Sixteen helix edits against a biofilm repressor

The target here is the biofilm growth-associated repressor, a bacterial DNA-binding protein that switches genes off. The sequence used may be only one domain of it.

Target sequence: MVGQIMRAMQNDQIVETNVMDLMQMKSRVIDVADVLKTLSHPDRLFVLCQLVDGEQGAGQLQSNSNLSQSAFSQHLTVLKKAGLVDIRKESQHVYYSLKDERVVSLISQLHNLYCH

The binder is a 68-residue minibinder built from three helices.

Starting design: SSEEEIISLLVEIYKLSLQAGDFEYMEEAMDRAADVVRNAKSPKEAIEGLKEIVEEVKEFKKAKEEAS

The two are predicted to dock like this:
């Protein structure tokens, strides 16, 4: 029994490598899961679908979504905090884009389902 | 790959719960799916847990359709 425990401890390098690989995969897939949780609100999903083809101005996004300024601001704050969008400020204008390639790919798949 | 399969299962859970038309259920299903991934000790365990959620969401969706 003690010898078996000591052998398991001696395999720490291999175990640590496997743990590191699993933890790296977990980080990426947990980000996907958190994105999908944020997309459980239809207004947030619609805002993100508008960004699939590229950056959009805040005014255009709000107008297309039929949202009040306060509701739009709250949704974009949630999307930003979830790491789903980036913000670019240029003078008096605010622009939003999807955060990264994984978000783009995910939203594109959902967009195809909605739009047929 | 295991990563691709896990992502596909997460997307399937989302799509099925969206089709059921109940956003509260969808948010809860996605919470449970994220917890399965966070708590899994191997990719195989994550896949098995997510497949169980897929089946649960299919049953929920079927029940919602029969009630309408």
């Amino acid at each position: 029994m003690v010898g078996q425990i000591m052998r398991a401890m001696q395999n720490d390098q291999i175990v640590e490598t496997n743990v590191m690989d699993l933890m790296q995969m977990k980080s990426r897939v947990i980000d996907v899961a958190d994105v999908l949780k944020t997309l459980s609100h239809p207004d947030r999903l619609f805002v993100l679908c508008q960004l699939v083809d590229g950056e959009q101005g805040a005014g255009q996004l709000q107008s297309n979504s039929n949202l009040s300024q306060s509701a739009f601001s709250q949704h974009l704050t949630v999307l930003k905090k979830a790491g789903l969008v980036d913000i670019r400020k240029e003078s008096q204008h605010v622009y939003y884009s999807l955060k990264d390639e994984r978000v783009v790919s995910l939203i594109s798949q959902l967009h195809n389902l909605y739009c047929h | 790959s295991s990563e691709e399969e896990i992502i596909s299962l997460l997307v399937e859970i989302y799509k099925l719960s969206l089709q059921a038309g109940d956003f509260e259920y969808m948010e809860e299903a996605m919470d449970r799916a994220a917890d399965v991934v966070r708590n899994a000790k191997s990719p195989k365990e994550a896949i098995e847990g997510l497949k169980e959620i897929v089946e649960e969401v299919k049953e929920f969706k079927k029940a919602k359709e029969e009630a309408s």

Both the structures and the changes in binding described below are a computational model's predictions; nothing was observed in an experiment.

In the starting model, helix 1 of the binder lies along a mostly greasy surface of the target. I6 and I7 meet target residues M25, V29 and V32, while Y14 sits among L36, L39 and L110. Further along, K15 touches L113 and L18 touches Y114. Helix 2 covers the neighbouring stretch: F23 and M26 sit over the loop around S40 and P42, and M30 rests on L36 and K37. Charge pairs frame the greasy centre, with binder E3 facing target R28 and binder D31 facing target K37. Near the end of helix 2, the backbones of R38 and A40 hydrogen-bond to target K26. Each mutant below was compared with the baseline, meaning the best design up to that point.

The first mutant was Y14F, which removes one hydroxyl group from helix 1. Y14 touched target L36, L39 and L110, and its side chain hydrogen-bonded to the backbone of L39. The modelled interface improved, and Y14F became the new baseline. F14 kept all three leucine contacts but gave up the hydrogen bond, while the binder's F23 picked up contacts with H41 and L45. A likely reason is that a purely greasy ring suits a pocket of leucines better than one carrying a polar group.

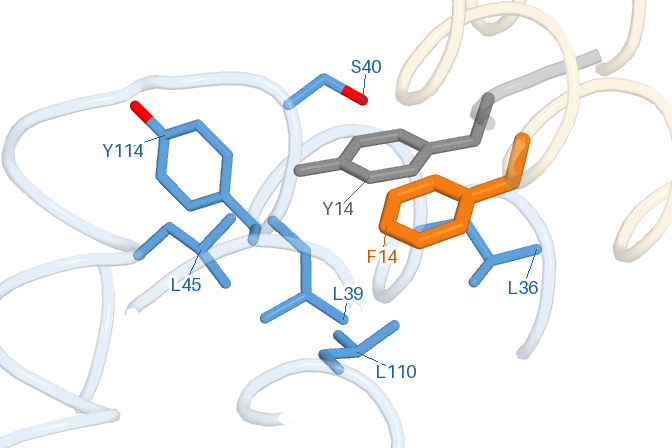
Y14F, with the old side chain in gray, the new one in orange and target residues L36, L39, S40, L45, L110 and Y114 in blue. Throughout, dashed lines are the polar contacts of just the one model drawn; the text counts only contacts that most of the models share.

Next came F23N, at the start of helix 2. In the baseline, F23 touched five target residues: S40, H41, P42, L45 and Y114. Predicted affinity fell, and the baseline stayed put. N23 held on to P42 alone. Nearby, E27 gained contacts with S40 and H41, and M30 gained one with S40, but these did not make up the difference. Asparagine is smaller and polar, so it probably cannot fill the space an aromatic ring had covered.

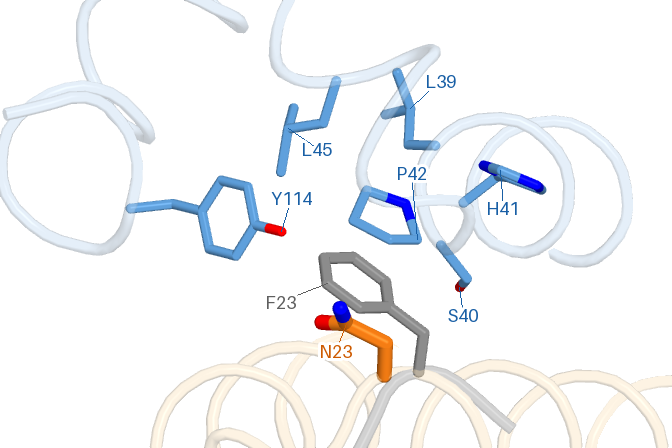
F23N beside target residues L39, S40, H41, P42, L45 and Y114.

The third mutant paired two swaps on helix 1, E3N + I7Q. E3 touched target M25 and formed a salt bridge with R28, while I7 rested against V32. This pair ranked lower than the baseline and was dropped. N3 still reached M25 but lost the salt bridge, and Q7 still met V32. Both changes plausibly hurt, one by removing a charge that paired with R28 and the other by placing a polar side chain against a valine. The pair cannot show how much each contributed.

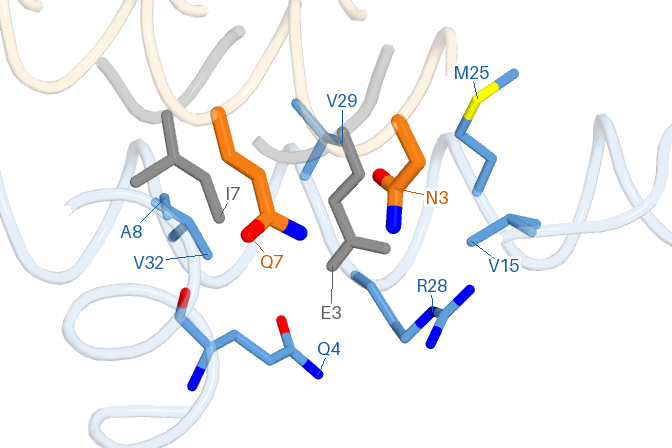
E3N + I7Q with target residues Q4, A8, V15, M25, R28, V29 and V32.

L18D + E27W changed one residue on each of the first two helices. L18 touched target Y114, and E27 touched K37. The modelled interface deteriorated, so neither swap was kept. D18 remained against Y114, and W27 contacted S40 as well as K37. The added tryptophan contact did not rescue the pair. One plausible cost is the placement of a charged aspartate where a greasy leucine had met an aromatic ring, though E27W was never tested alone.

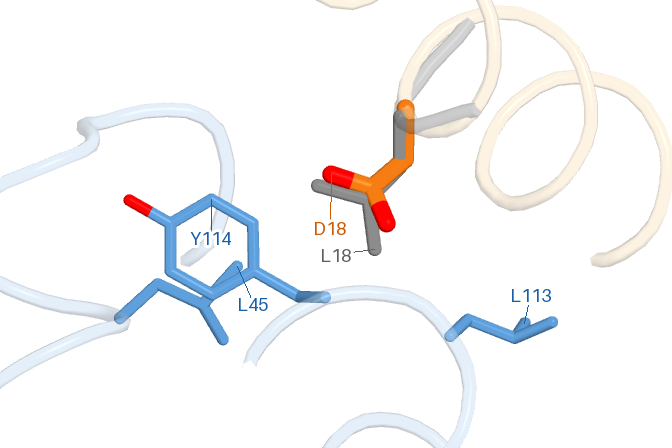
L18D, with the old binder laid onto the new pose, near target residues L113, L45 and Y114.

F23W + D31S returned to helix 2. F23 had its five contacts around the S40 loop, and D31 formed a salt bridge with target K37. The mutant ranked about level with the baseline, which was left unchanged. W23 kept S40, H41, P42 and Y114 but lost L45. S31 only grazed K37, with no salt bridge, while V37 gained a contact with I30. The contacts do not explain why these losses made so little difference, and the pairing hides what each swap did.

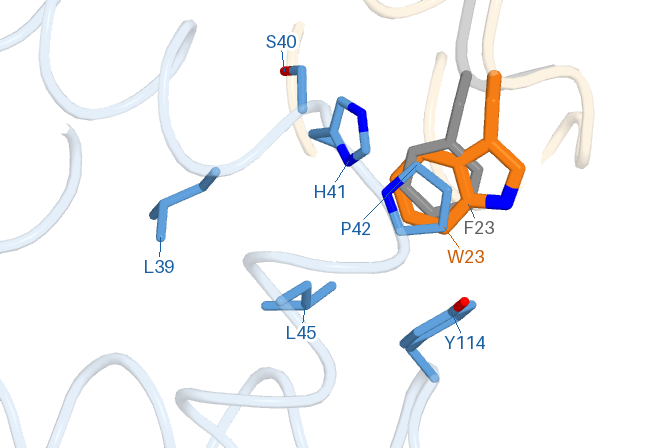
F23W near target residues L39, S40, H41, P42, L45 and Y114.

V11L + K41N combined a helix 1 swap with one in the loop after helix 2. V11 was only just within reach of target L36, and K41 was equally marginal at L22. Predicted affinity rose, and both swaps were carried into the new baseline. L11 now made a proper contact with L36, while N41 stayed at the edge of L22. Elsewhere, L18 gained L45 and V37 gained K26. The longer leucine probably fills space that valine left open, but the contribution of K41N remains unknown.

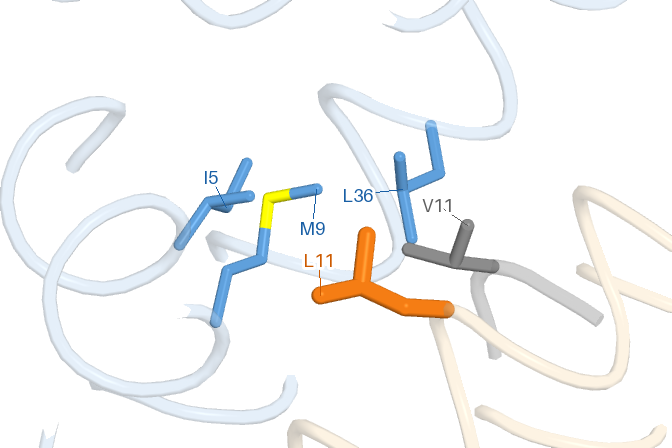
V11L beside target residues I5, M9 and L36.

E27D + D31S altered two acidic residues on helix 2. In the baseline, E27 touched target K37, and D31 touched the same lysine and formed a salt bridge with it. The mutant ranked lower, and the baseline held. D27 was left with only marginal contact to K37 and S40, and S31 stayed near K37 without the salt bridge. R38 formed a new salt bridge with target D34, but V37 lost K26. Weaker charge pairing around K37 is a reasonable explanation, shared between the two swaps.

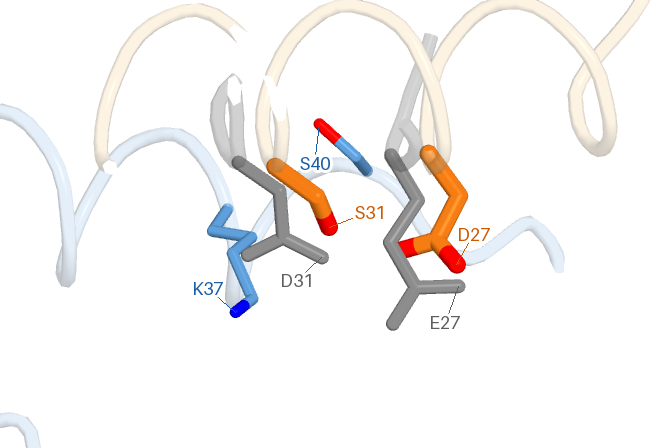
E27D + D31S around target residues K37 and S40.

E4L + M26F joined a residue with no steady target contact, E4, to one that rested on target S40, M26. The modelled interface deteriorated sharply, and the baseline was kept. L4 still touched nothing steadily, and F26 still met S40. Other contacts shifted: I6 lost M25, L18 lost L45 and F23 lost S40, while M30 gained S40, A34 gained A33 and R38 gained a salt bridge with D34. The bulkier phenylalanine may have disturbed its neighbours, but the contacts do not settle which swap was responsible.

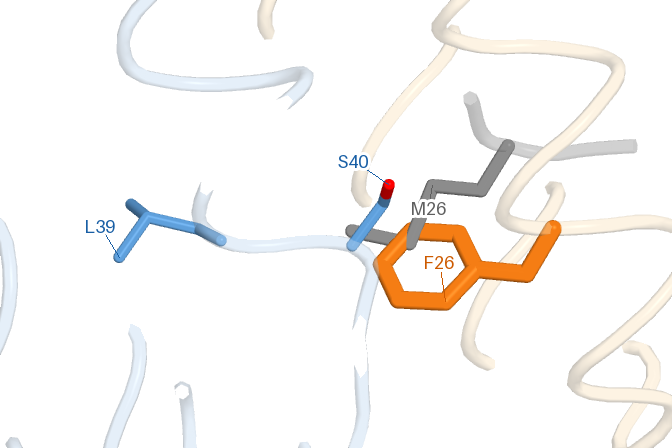
M26F near target residues L39 and S40.

F23W was then tried by itself on the current baseline, where F23 had the same five contacts: S40, H41, P42, L45 and Y114. Predicted affinity fell, so phenylalanine stayed. W23 kept four of the five, losing L45. E27 also lost K37 and V37 lost K26, although R38 gained a salt bridge with D34. The larger tryptophan probably fits this spot less well. The earlier F23W pairing had come out level, but it was made on a different baseline and also carried D31S.

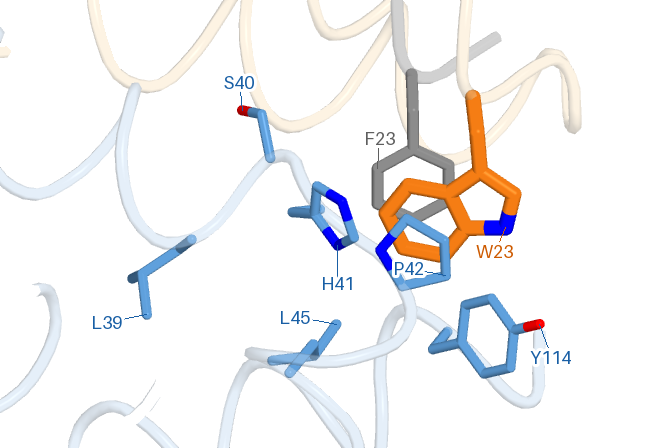
F23W as a single swap, with target residues L39, S40, H41, P42, L45 and Y114.

K15L replaced a charged helix 1 residue with a greasy one. K15 lay against target L110 and L113. The mutant ranked below the baseline and was set aside. L15 kept only a marginal contact with L110 and none with L113. L18, E27 and V37 lost their contacts with L45, K37 and K26 respectively, while R38 gained D34. Leucine is shorter than lysine, which may be why it covered less of the two target leucines despite being greasier.

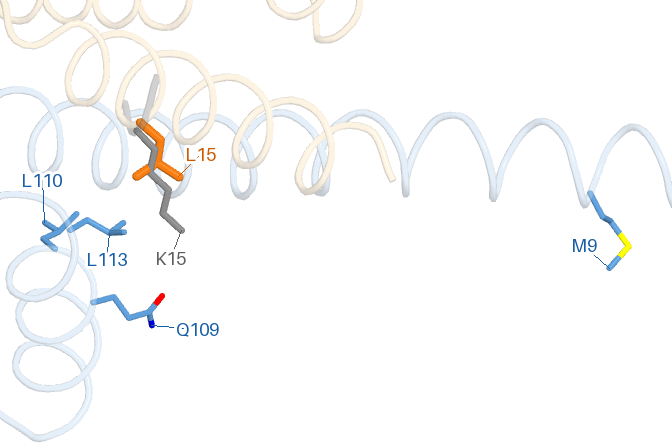
K15L beside target residues M9, Q109, L110 and L113.

S1Q + L11E paired the binder's first residue, which had no steady target contact, with the helix 1 leucine resting on target L36. Predicted affinity fell by a large margin, and the baseline stood. Q1 still made no steady contact, and E11 barely reached L36. E27 lost K37 and V37 lost K26; R38 gained a salt bridge with D34 but also came close to the like-charged K37. The probable culprit is a charged glutamate facing a greasy patch, although S1Q was not separated out.

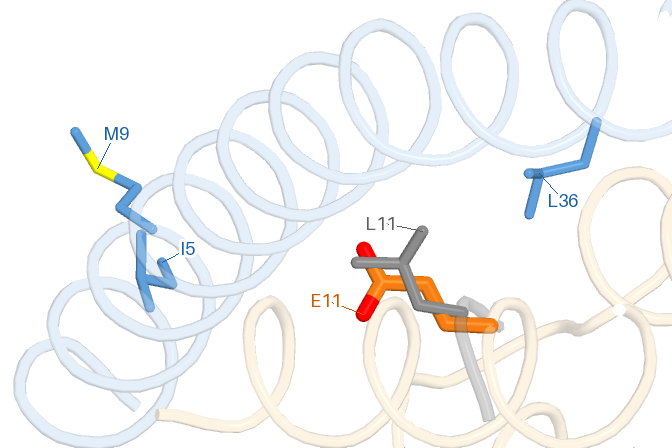
L11E near target residues I5, M9 and L36.

E3N + K15V changed two charged residues on helix 1. E3 touched target M25 and held its salt bridge with R28, and K15 lay against L110 and L113. This mutant ranked far lower and was rejected. N3 contacted M25 and V29 but lost the salt bridge, while V15 kept L113 and lost L110. F23, E27 and V37 each lost a contact too, with S40, K37 and K26. Losing the charge pair and shortening the lysine could both have contributed, in proportions the pair cannot reveal.

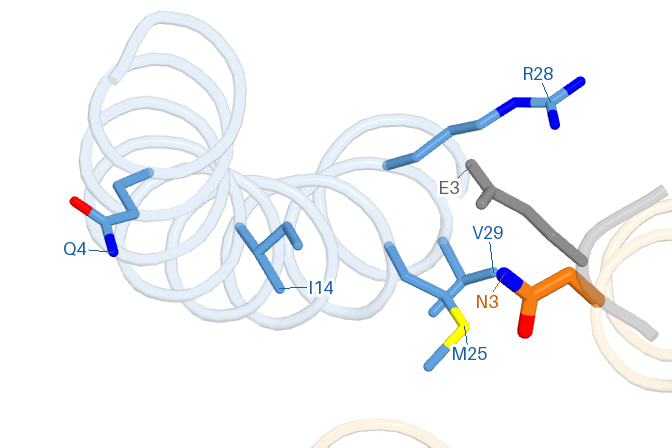
E3N with target residues Q4, I14, M25, R28 and V29.

F14Y put the starting residue back into the current baseline, where F14 sat against target L36, L39 and L110. The modelled interface deteriorated, and F14 was retained. Y14 touched the same three leucines and regained its hydrogen bond to the backbone of L39, yet L18, E27 and V37 lost L45, K37 and K26. This mirrors the first mutant: the hydrogen bond apparently does not repay the cost of a polar hydroxyl among leucines.

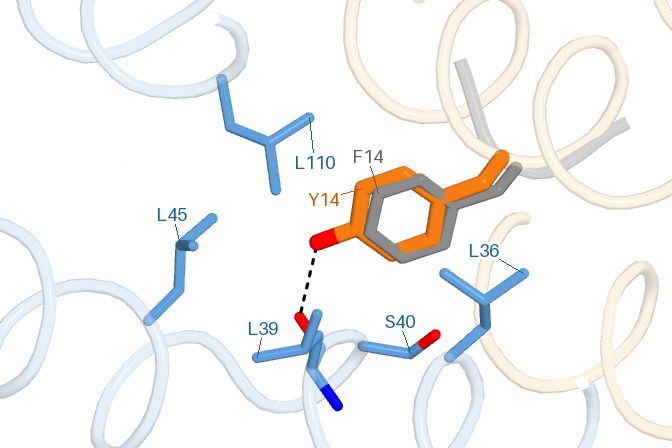
F14Y among target residues L36, L39, S40, L45 and L110.

M26L exchanged one greasy helix 2 side chain for another. M26 rested on target S40. The result was roughly a tie, so the baseline did not change. L26 also rested on S40, and the only listed loss was M30's contact with K37. Two greasy side chains of similar size probably do much the same job here.

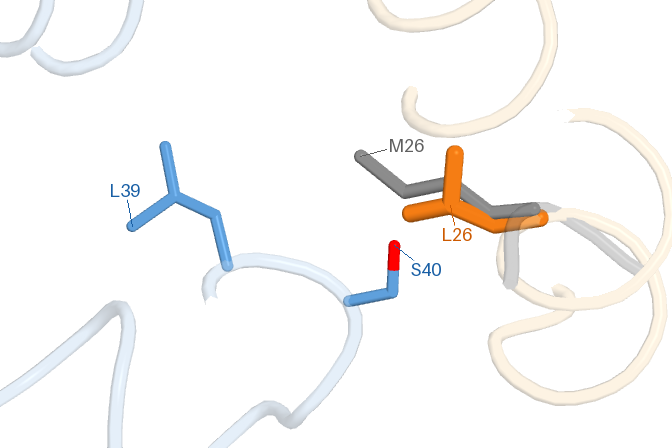
M26L near target residues L39 and S40.

E4K reversed the charge at a helix 1 position with no steady target contact. It ranked about even with the baseline, and E4 was kept. K4 made no steady contact either, which fits a position that has little direct say in binding.

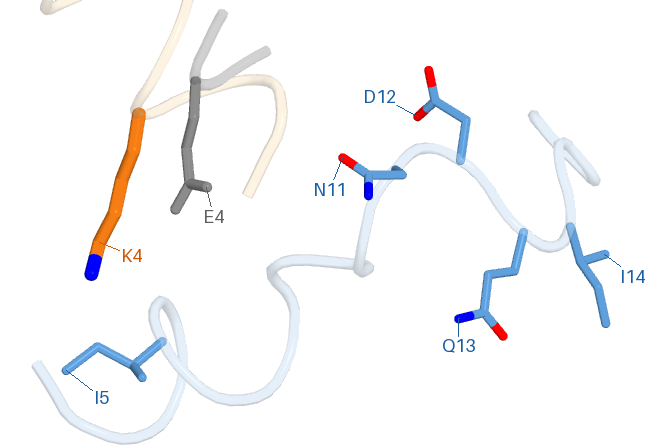
E4K in the neighbourhood of target residues I5, N11, D12, Q13 and I14.

F14L kept the site greasy but removed the aromatic ring. F14 touched target L36, L39 and L110. Predicted affinity fell, and phenylalanine stayed. L14 held only L110, while E27 lost K37, V37 lost K26 and R38 gained a salt bridge with D34. Leucine is probably too small to reach all three target leucines.

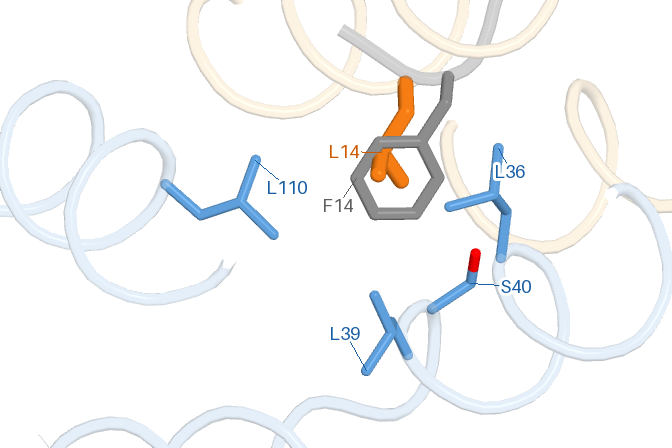
F14L with target residues L36, L39, S40 and L110.

The best design overall is therefore the starting sequence with Y14F, V11L and K41N. It ranked far higher than the start.

Best design: SSEEEIISLLLEIFKLSLQAGDFEYMEEAMDRAADVVRNANSPKEAIEGLKEIVEEVKEFKKAKEEAS

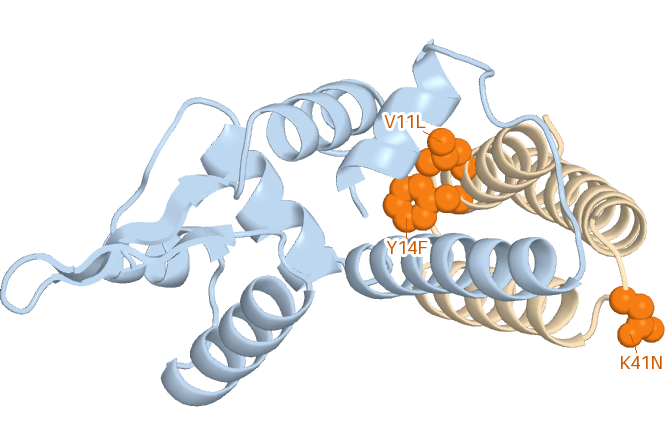
The whole complex, with the target in pale blue, the binder in pale orange and the side chains that differ from the start as orange spheres.

What does this target want from a binder? The predictions favor a greasy ridge along helix 1, set against the target's leucines and valines. Position 14 is the clearest case: phenylalanine outranked both tyrosine and leucine, so the site appears to want a full aromatic ring without a polar group. Position 11 favors leucine, with the caution that its gain came alongside K41N, and glutamate there looks like something to avoid. Position 18 probably also wants a greasy residue, though aspartate was tried only in a pair.

At position 23, over the S40 to L45 stretch, phenylalanine is the safest choice. Asparagine did worse, and tryptophan did worse alone but came out level in a pair. Position 26 tolerates methionine or leucine, while phenylalanine is in doubt because it was tried only beside E4L.

Charge belongs at the edges. An acid at position 3 can pair with target R28, and both mutants that lost it ranked lower, each with a second swap. Acids at 27 and 31 sit near target K37, but the evidence is mixed: D31S was part of one level result and one poor one. At position 15, keep the long lysine, since leucine fell short alone and valine did so in a pair. Position 4 matters little, at least between glutamate and lysine. Above all, the predictions warn against putting polar or charged groups into the greasy centre, and against trimming side chains that span several target residues.